Student: The target is the GntR helix-turn-helix regulatory protein from Bifidobacterium, possibly just one domain of it: MKFSVSDDSDKPKYEQLKTQIRSAVYSGELTEGQALPSLRRLAAELGVSVLTVARAYDELADEGIVRNEQGRGTFVALRSGEVLRRRLLTKTRENLEEACAAAQRADISMQELEQMLAEIYADIEQQRLG

The starting binder is a nanobody: EVQLVESGGGVVQPGGSLRLSCAASGSGFRLAIVLWYRQAAGIERELIATILSKGLTDYVDSVKGRFTISRDNSENTMYLQMNSLRAEDTGLYYCAALVLVDGESREYWGQGTLVTVSS

This is the structural model for those sequences.
Amino acid sequence: MKFSVSDDSDKPKYEQLKTQIRSAVYSGELTEGQALPSLRRLAAELGVSVLTVARAYDELADEGIVRNEQGRGTFVALRSGEVLRRRLLTKTRENLEEACAAAQRADISMQELEQMLAEIYADIEQQRLG
Amino acid sequence: EVQLVESGGGVVQPGGSLRLSCAASGSGFRLAIVLWYRQAAGIERELIATILSKGLTDYVDSVKGRFTISRDNSENTMYLQMNSLRAEDTGLYYCAALVLVDGESREYWGQGTLVTVSS
Repeated sequence: MKFSVSDDSDKPKYEQLKTQIRSAVYSGELTEGQALPSLRRLAAELGVSVLTVARAYDELADEGIVRNEQGRGTFVALRSGEVLRRRLLTKTRENLEEACAAAQRADISMQELEQMLAEIYADIEQQRLG
Repeated sequence: EVQLVESGGGVVQPGGSLRLSCAASGSGFRLAIVLWYRQAAGIERELIATILSKGLTDYVDSVKGRFTISRDNSENTMYLQMNSLRAEDTGLYYCAALVLVDGESREYWGQGTLVTVSS
């Protein structure tokens, strides 16, 4: 497992790192109780300040994704998968709210919207299988 | 606005101990991350210790086992306990903090406190 950050991204480096850690936890690449690298080791590997890594770890702990344990380091939190599932459900609802608002402005009927949803979901599922 | 003020520096013999303090003053803020830096004459400022909001710490190898960073969130005060001091520990010691004010983070620095280790 390797993390990377880019100077070319619109997002701050600590946000880029947070996103990669969340993705690794969700995918199972990082499992519950697994240790993350120390602040200094990861900072050296990425070529960033220790503060950048410290901020990412501190914020992920606030989100319930990791657990910062004094004297032991940083670990993937128990039930982090449940936290991430809830986060994805919230994002799904927000995206659907925006889609429904746009559909209503365009006079797209509920039936048309349901058909669009079915097609989009099927297309995404086919990409994941192919 | 937030101000950080260091204290506790002084002159000490090799093998001695000092405890540095850093008091944060102001209102409407929360300390997220606290850091101690040191700067010897003619050398770049070096980060020597870090403590996160829930107590995770990190130290540069040269101070591991001799220095301990801690924080007292109820007093907005941070500490660096320095034991087994060596001549090469001589320098100006700064505290710094990443502080949250109204959801925005900002980095603040103290003025520094001088530590001299001499026989």

Where do they meet?

Tutor: Mostly along the target's helices. Numbering runs sequentially along each chain, with no antibody scheme. The target offers a hydrophobic patch of Val50, Leu51 and Ala54, with charged Arg40, Arg55, Asp58, Glu59 and Asp62 nearby. The binder's Ile33 in CDR1, Leu52 in CDR2, Leu98 in CDR3 and framework Leu47 cover the patch, while its Leu56 reaches the target's strands. Both chains have an Asp58: the binder's pairs with target Arg40, and the target's hydrogen-bonds to binder Ser53. Every structure and outcome here is a model's prediction, not a laboratory measurement.

Student: What happens in the first round, with Leu98Trp?

Tutor: Binder Leu98 rests against target Leu51 and Arg55. The edit ranks lower, so the starting sequence remains the working design. The variant has no reliable predicted placement, perhaps because the indole is too bulky for the space leucine fills.

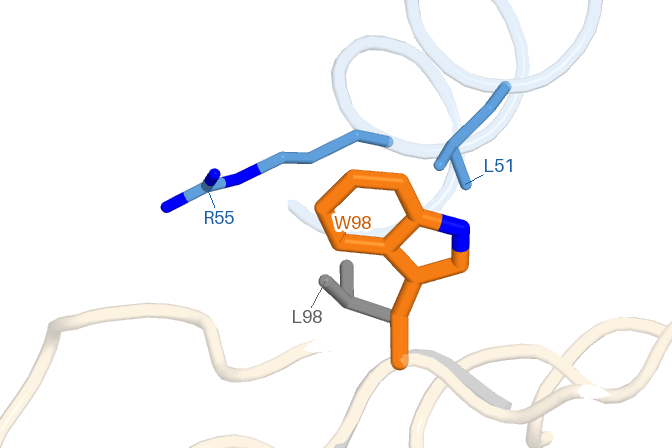
Leu98Trp is laid onto the earlier design's pose, with the old side chain in gray, the new one in orange, and target Leu51 and Arg55 in blue. Here and below, any dashes link polar atoms that lie close in one sampled model; the text follows the consensus of the predictions, so the two can differ.

Student: What about Ala32Ser in CDR1?

Tutor: Ala32 only grazes target Asp58. Computed binding goes up sharply, and the edit enters the working design. Ser32 hydrogen-bonds to that aspartate, so the likely gain is a polar partner for the carboxylate at very little cost in space.

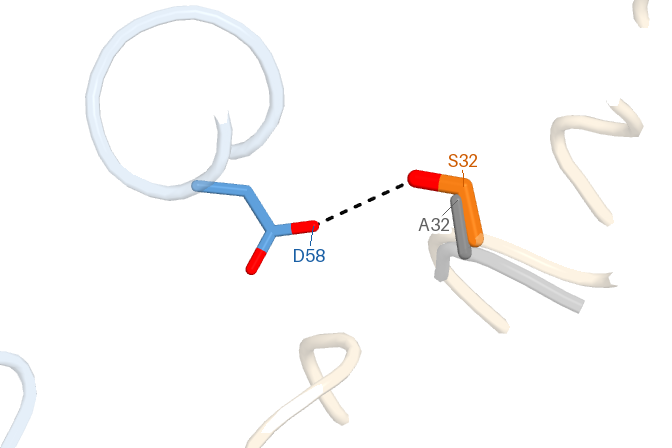
Ala32Ser is shown with target Asp58.

Student: And Asp58Glu on the binder?

Tutor: This CDR2 aspartate lies against target Leu39 and Arg40 and forms a salt bridge with the arginine. Glutamate scores far below it and is dropped. The model cannot place the variant with confidence. Since the charge is unchanged, the extra methylene probably spoils a closely spaced pairing.

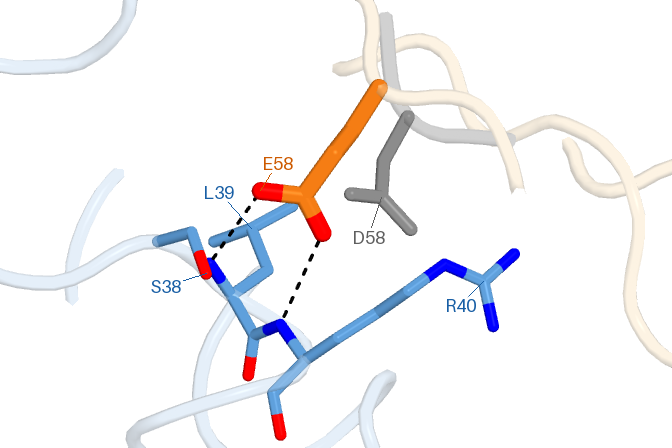
Binder Asp58Glu is shown with target Ser38, Leu39 and Arg40.

Student: How does Lys54Gly fare?

Tutor: Lys54, in CDR2, makes only glancing contact with target Asp58 and Asp62. The edit is expected to help and is carried forward. Gly54 merely brushes target Asp58, so contacts don't explain the gain. Glycine may let the loop turn more comfortably.

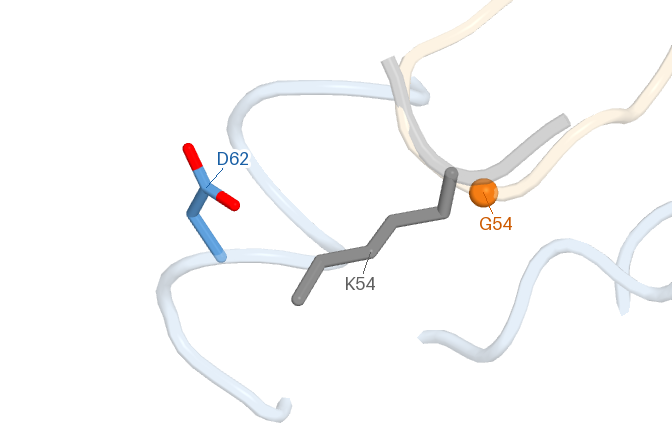
Lys54Gly is shown with target Asp62.

Student: What do Ser105Lys and Glu107Leu do together?

Tutor: Both sit in CDR3. In the working design, Ser105 lightly touches target Arg55 and Glu59, and Glu107 hardly reaches target Leu51. The pair ranks higher, and both edits stay. Lys105 lies along Arg55 and forms a salt bridge with Glu59, while Leu107 packs against Leu51. The charge pairing, the hydrophobic cover or both could be responsible.

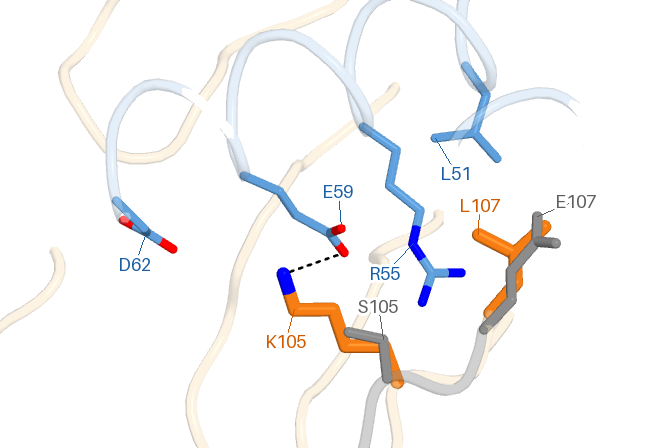
Ser105Lys and Glu107Leu are shown with target Leu51, Arg55, Glu59 and Asp62.

Student: And Ser32Tyr with Leu98Asp?

Tutor: Ser32 hydrogen-bonds to target Asp58, and Leu98 now leans on target Arg55. The combination is computed to be strongly unfavorable, and neither edit is kept. No dependable pose emerges. Tyrosine may crowd the target, or aspartate may remove useful nonpolar packing, but this round cannot separate them.

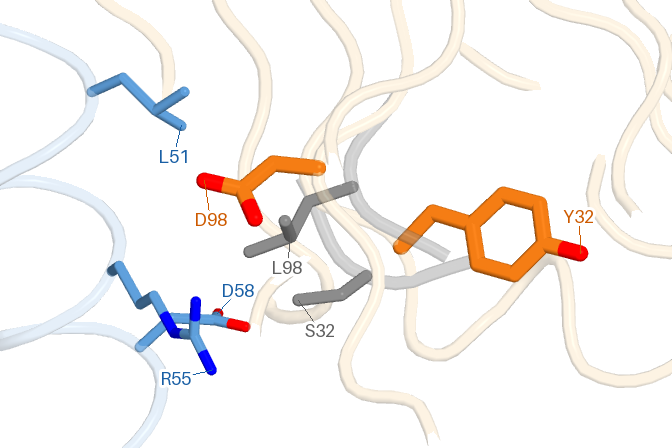
Ser32Tyr and Leu98Asp are laid onto the earlier design's pose beside target Leu51, Arg55 and Asp58.

Student: What about Ser53Ile with Leu56Asn, both in CDR2?

Tutor: Ser53 holds target Asp58 through backbone and side-chain hydrogen bonds, and Leu56 sits against target Asn68 and Gly73. The variant ranks far lower and is set aside. Ile53 scarcely meets the aspartate, while Asn56 keeps Gly73 and hydrogen-bonds to target Thr74.

Elsewhere, binder Arg30 and Lys105 gain salt bridges to target Asp62 and Asp58 respectively, and binder Gly54 gains a backbone hydrogen bond to target Gln70. However, binder Leu52 and Lys105 lose their helix packing. The new polar contacts apparently cannot repay the losses, though neither edit can be blamed alone.

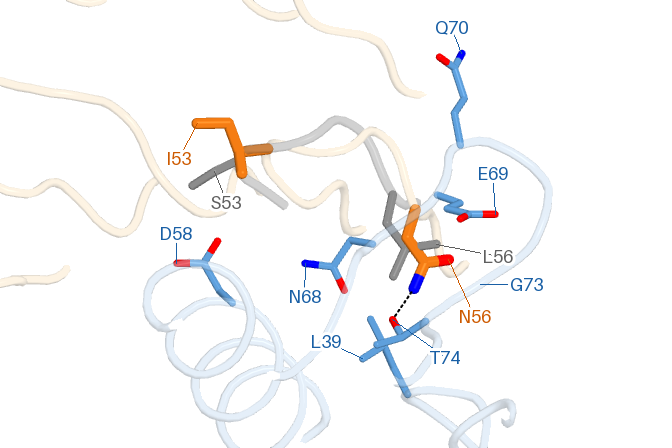
Ser53Ile and Leu56Asn are shown with target residues including Asp58, Asn68, Gly73 and Thr74.

Student: How does Leu56Ile do?

Tutor: It replaces the same leucine, on target Asn68 and Gly73. Computed binding goes down steeply, so leucine stays. Ile56 keeps both contacts and adds target Glu69, which leaves the drop unexplained. Branching next to the backbone might strain the loop.

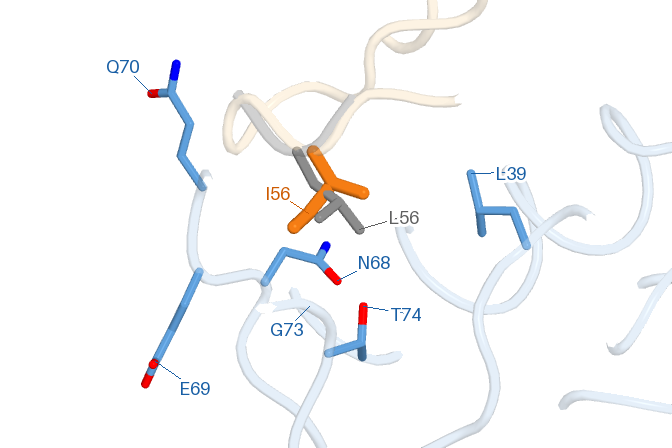
Leu56Ile is shown with target residues including Asn68, Glu69 and Gly73.

Student: And Leu35Tyr?

Tutor: Leu35, in CDR1, touches target Leu51 in the working design. The edit is expected to hurt badly and is not adopted. The prediction settles on no trustworthy arrangement. A larger ring with a polar tip plausibly fits poorly where two leucines meet.

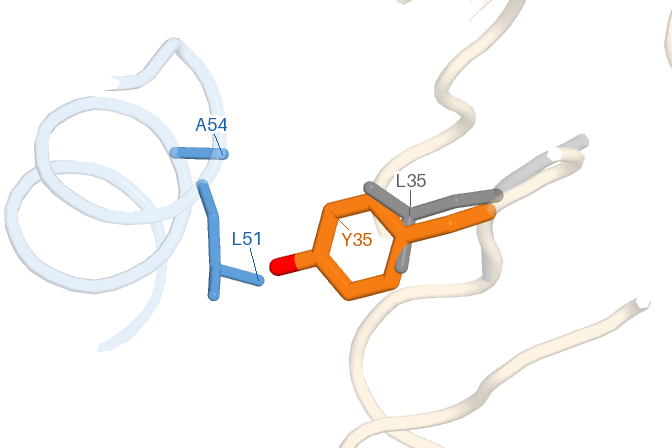
Leu35Tyr is shown with target Leu51 and Ala54.

Student: What happens with Leu98Glu?

Tutor: Leu98 packs against target Arg55. Glutamate scores below it, so the working design is unchanged. Glu98 keeps that packing and adds a salt bridge to Arg55, but binder Ser32 loses its hydrogen bond to target Asp58. The new bridge may not cover that loss and the cost of taking a charge out of water.

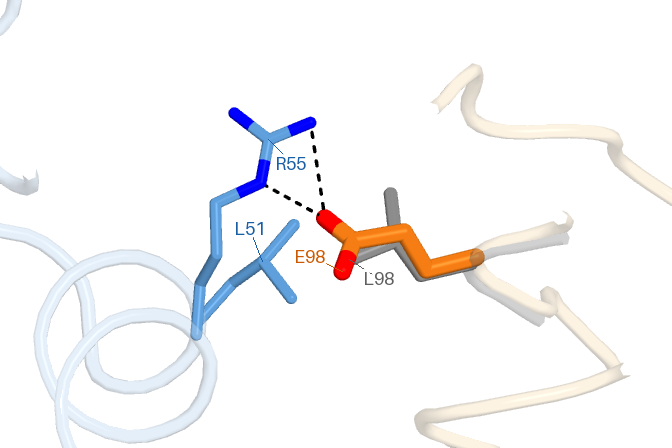
Leu98Glu is shown with target Leu51 and Arg55.

Student: What about Leu56Phe?

Tutor: The leucine's partners are again target Asn68 and Gly73. The variant ranks about level, and leucine is retained. Phe56 spreads onto target Glu69 and Gln70 as well, and binder Thr57 gains hydrogen bonds to Gln70. A backbone hydrogen bond to target Arg40 shifts from binder Tyr59 to Leu47. There seems to be room for a ring, which suggests that isoleucine's trouble is shape.

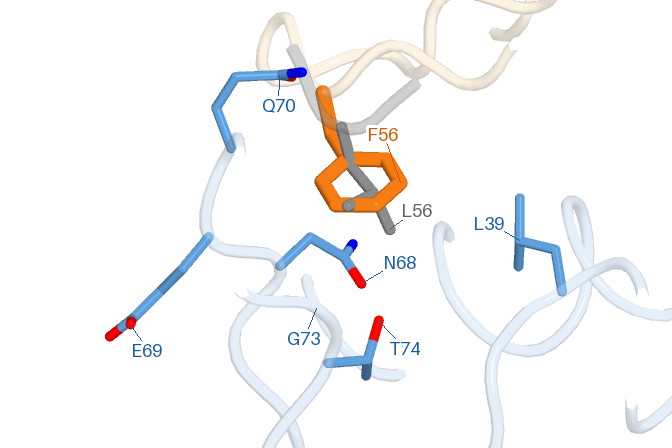
Leu56Phe is shown with target residues including Asn68, Glu69, Gln70 and Gly73.

Student: How do Ser53Glu and Tyr59Trp fare together?

Tutor: Ser53 hydrogen-bonds to target Asp58, and Tyr59, also in CDR2, has a backbone hydrogen bond to target Arg40. The pair scores far below the working design and is discarded. Trp59 preserves its backbone bond, but Glu53 puts negative charge near target Asp58 and Asp62, and binder Leu52 leaves target Ala54. Repulsion is a plausible cause, although neither edit is tested alone.

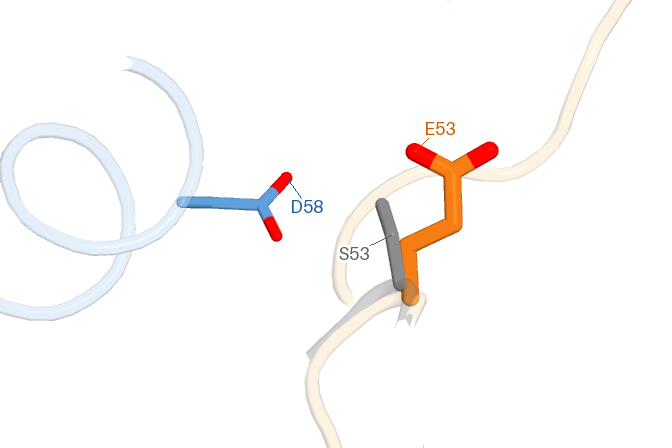
Ser53Glu is shown with target Asp58.

Student: And Ser32Trp?

Tutor: Ser32 offers its hydroxyl to target Asp58. The edit is computed to be highly unfavorable, so serine stays. No convincing pose is found. The rigid indole probably cannot fit while keeping that hydrogen bond.

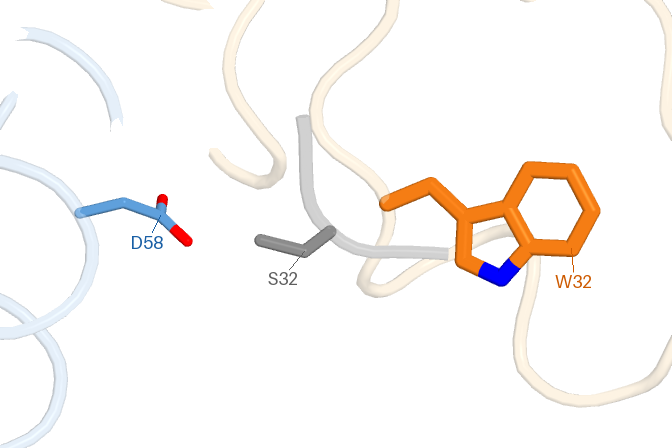
Ser32Trp is shown with target Asp58.

Student: What does Ser32Arg do?

Tutor: It replaces the same hydrogen bond to target Asp58. Computed binding is about unchanged, and the working design keeps serine. Arg32 forms salt bridges with target Asp58 and Asp62. Binder Val60 also gains contact with target Arg40, and binder Lys105 with target Glu59. A long side chain seems acceptable here if it is flexible and complements the acids.

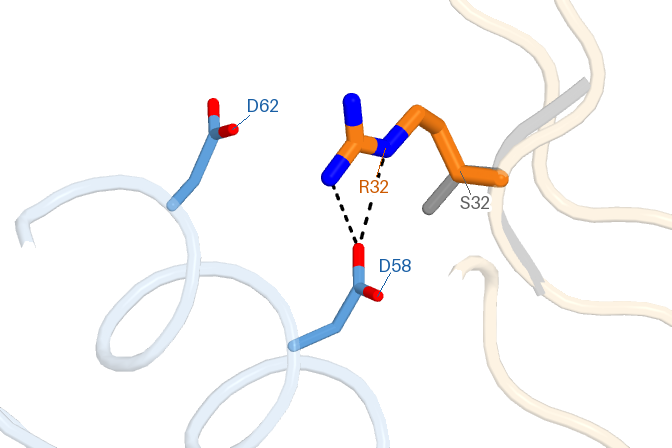
Ser32Arg is shown with target Asp58 and Asp62.

Student: What about Ser53Tyr with Lys105Gln?

Tutor: Ser53 hydrogen-bonds to target Asp58, while Lys105 lies on target Arg55 and pairs with target Glu59. Together the edits are expected to hurt greatly, and neither is carried forward. Tyr53 only skims the aspartate, and binder Ile33 loses contact with it. Gln105 packs against and hydrogen-bonds to Arg55, but the salt bridge is gone. Losses at either position could account for the drop.

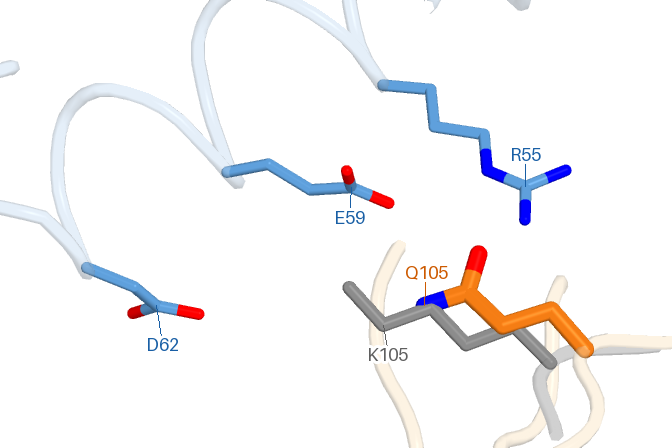
Lys105Gln is shown with target Arg55, Glu59 and Asp62.

Student: How does Ile33Leu do?

Tutor: Ile33 nestles among target Leu51, Ala54, Arg55 and Asp58. Leucine ranks lower, so isoleucine remains. Leu33 reaches only Ala54 and Arg55. Binder Leu52 also loses target Ala54, and binder Lys105 trades target Arg55 for packing on Glu59 and a salt bridge with Asp62. Isoleucine's branching appears to match this helix face better.

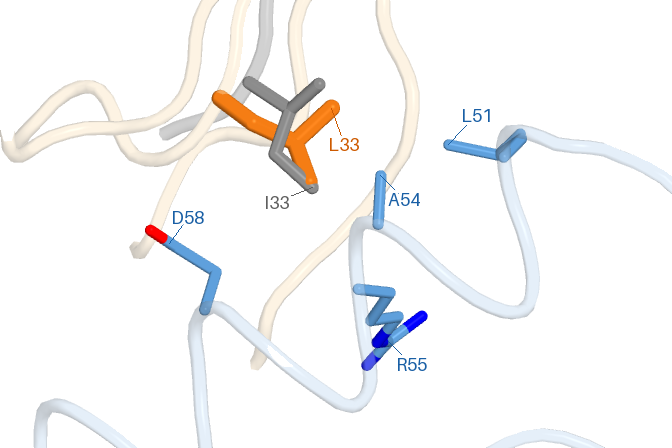
Ile33Leu is shown with target Leu51, Ala54, Arg55 and Asp58.

Student: And Ile33Asn?

Tutor: The isoleucine covers that same stretch, from target Leu51 to Asp58. Computed binding goes down a long way, and the edit is left out. The variant's placement is uncertain. A polar amide is probably a poor partner for the middle of the hydrophobic patch.

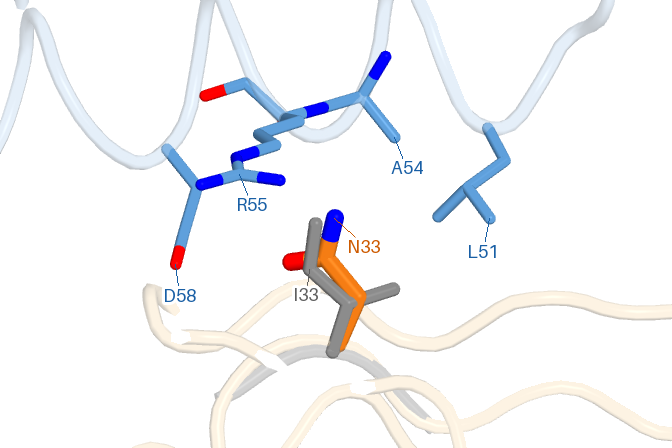
Ile33Asn is laid onto the earlier design's pose beside target Leu51, Ala54, Arg55 and Asp58.

Student: Which design ranks highest overall?

Tutor: The one carrying Ala32Ser, Lys54Gly, Ser105Lys and Glu107Leu. It scores far above the start, and its interface is predicted with confidence.

Its sequence is: EVQLVESGGGVVQPGGSLRLSCAASGSGFRLSIVLWYRQAAGIERELIATILSGGLTDYVDSVKGRFTISRDNSENTMYLQMNSLRAEDTGLYYCAALVLVDGEKRLYWGQGTLVTVSS

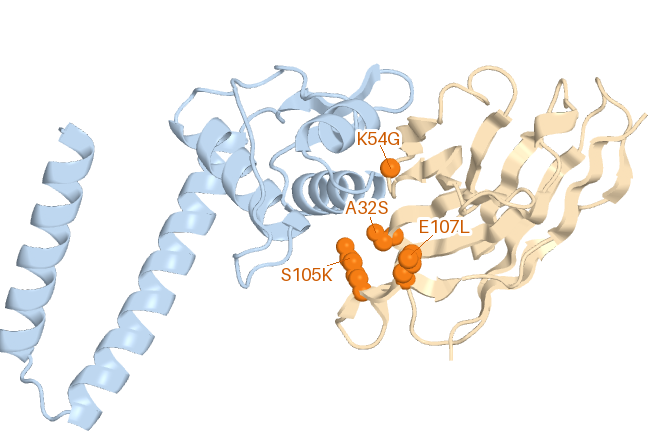
The whole final complex is shown with the target in pale blue, the binder in pale orange, and side chains that differ from the start as orange spheres.

Student: So what does this target want from a binder?

Tutor: The predictions favor well-fitted aliphatic side chains over the target's Val50, Leu51, Ala54 and Arg55. Binder Ile33 is central, supported by leucines at 35, 47, 52, 98 and 107. Against the target's strands, binder position 56 takes leucine or phenylalanine.

Around that core, they favor partners for the target's charges. Target Asp58 is served by serine or arginine at binder position 32 and by Ser53, although Ser53 is only ever replaced alongside another edit. Target Arg40 prefers aspartate at binder position 58. Binder Lys105 meets target Glu59 and is favored jointly with Leu107, and glycine is preferred to lysine at 54.

On the binder, the predictions argue against tryptophan at 32 or 98, tyrosine at 35, leucine or asparagine at 33, isoleucine at 56, glutamate at 58 or 98, and probably bulk or negative charge at 53. They reward exact shape, and added contacts alone do not reliably raise computed binding.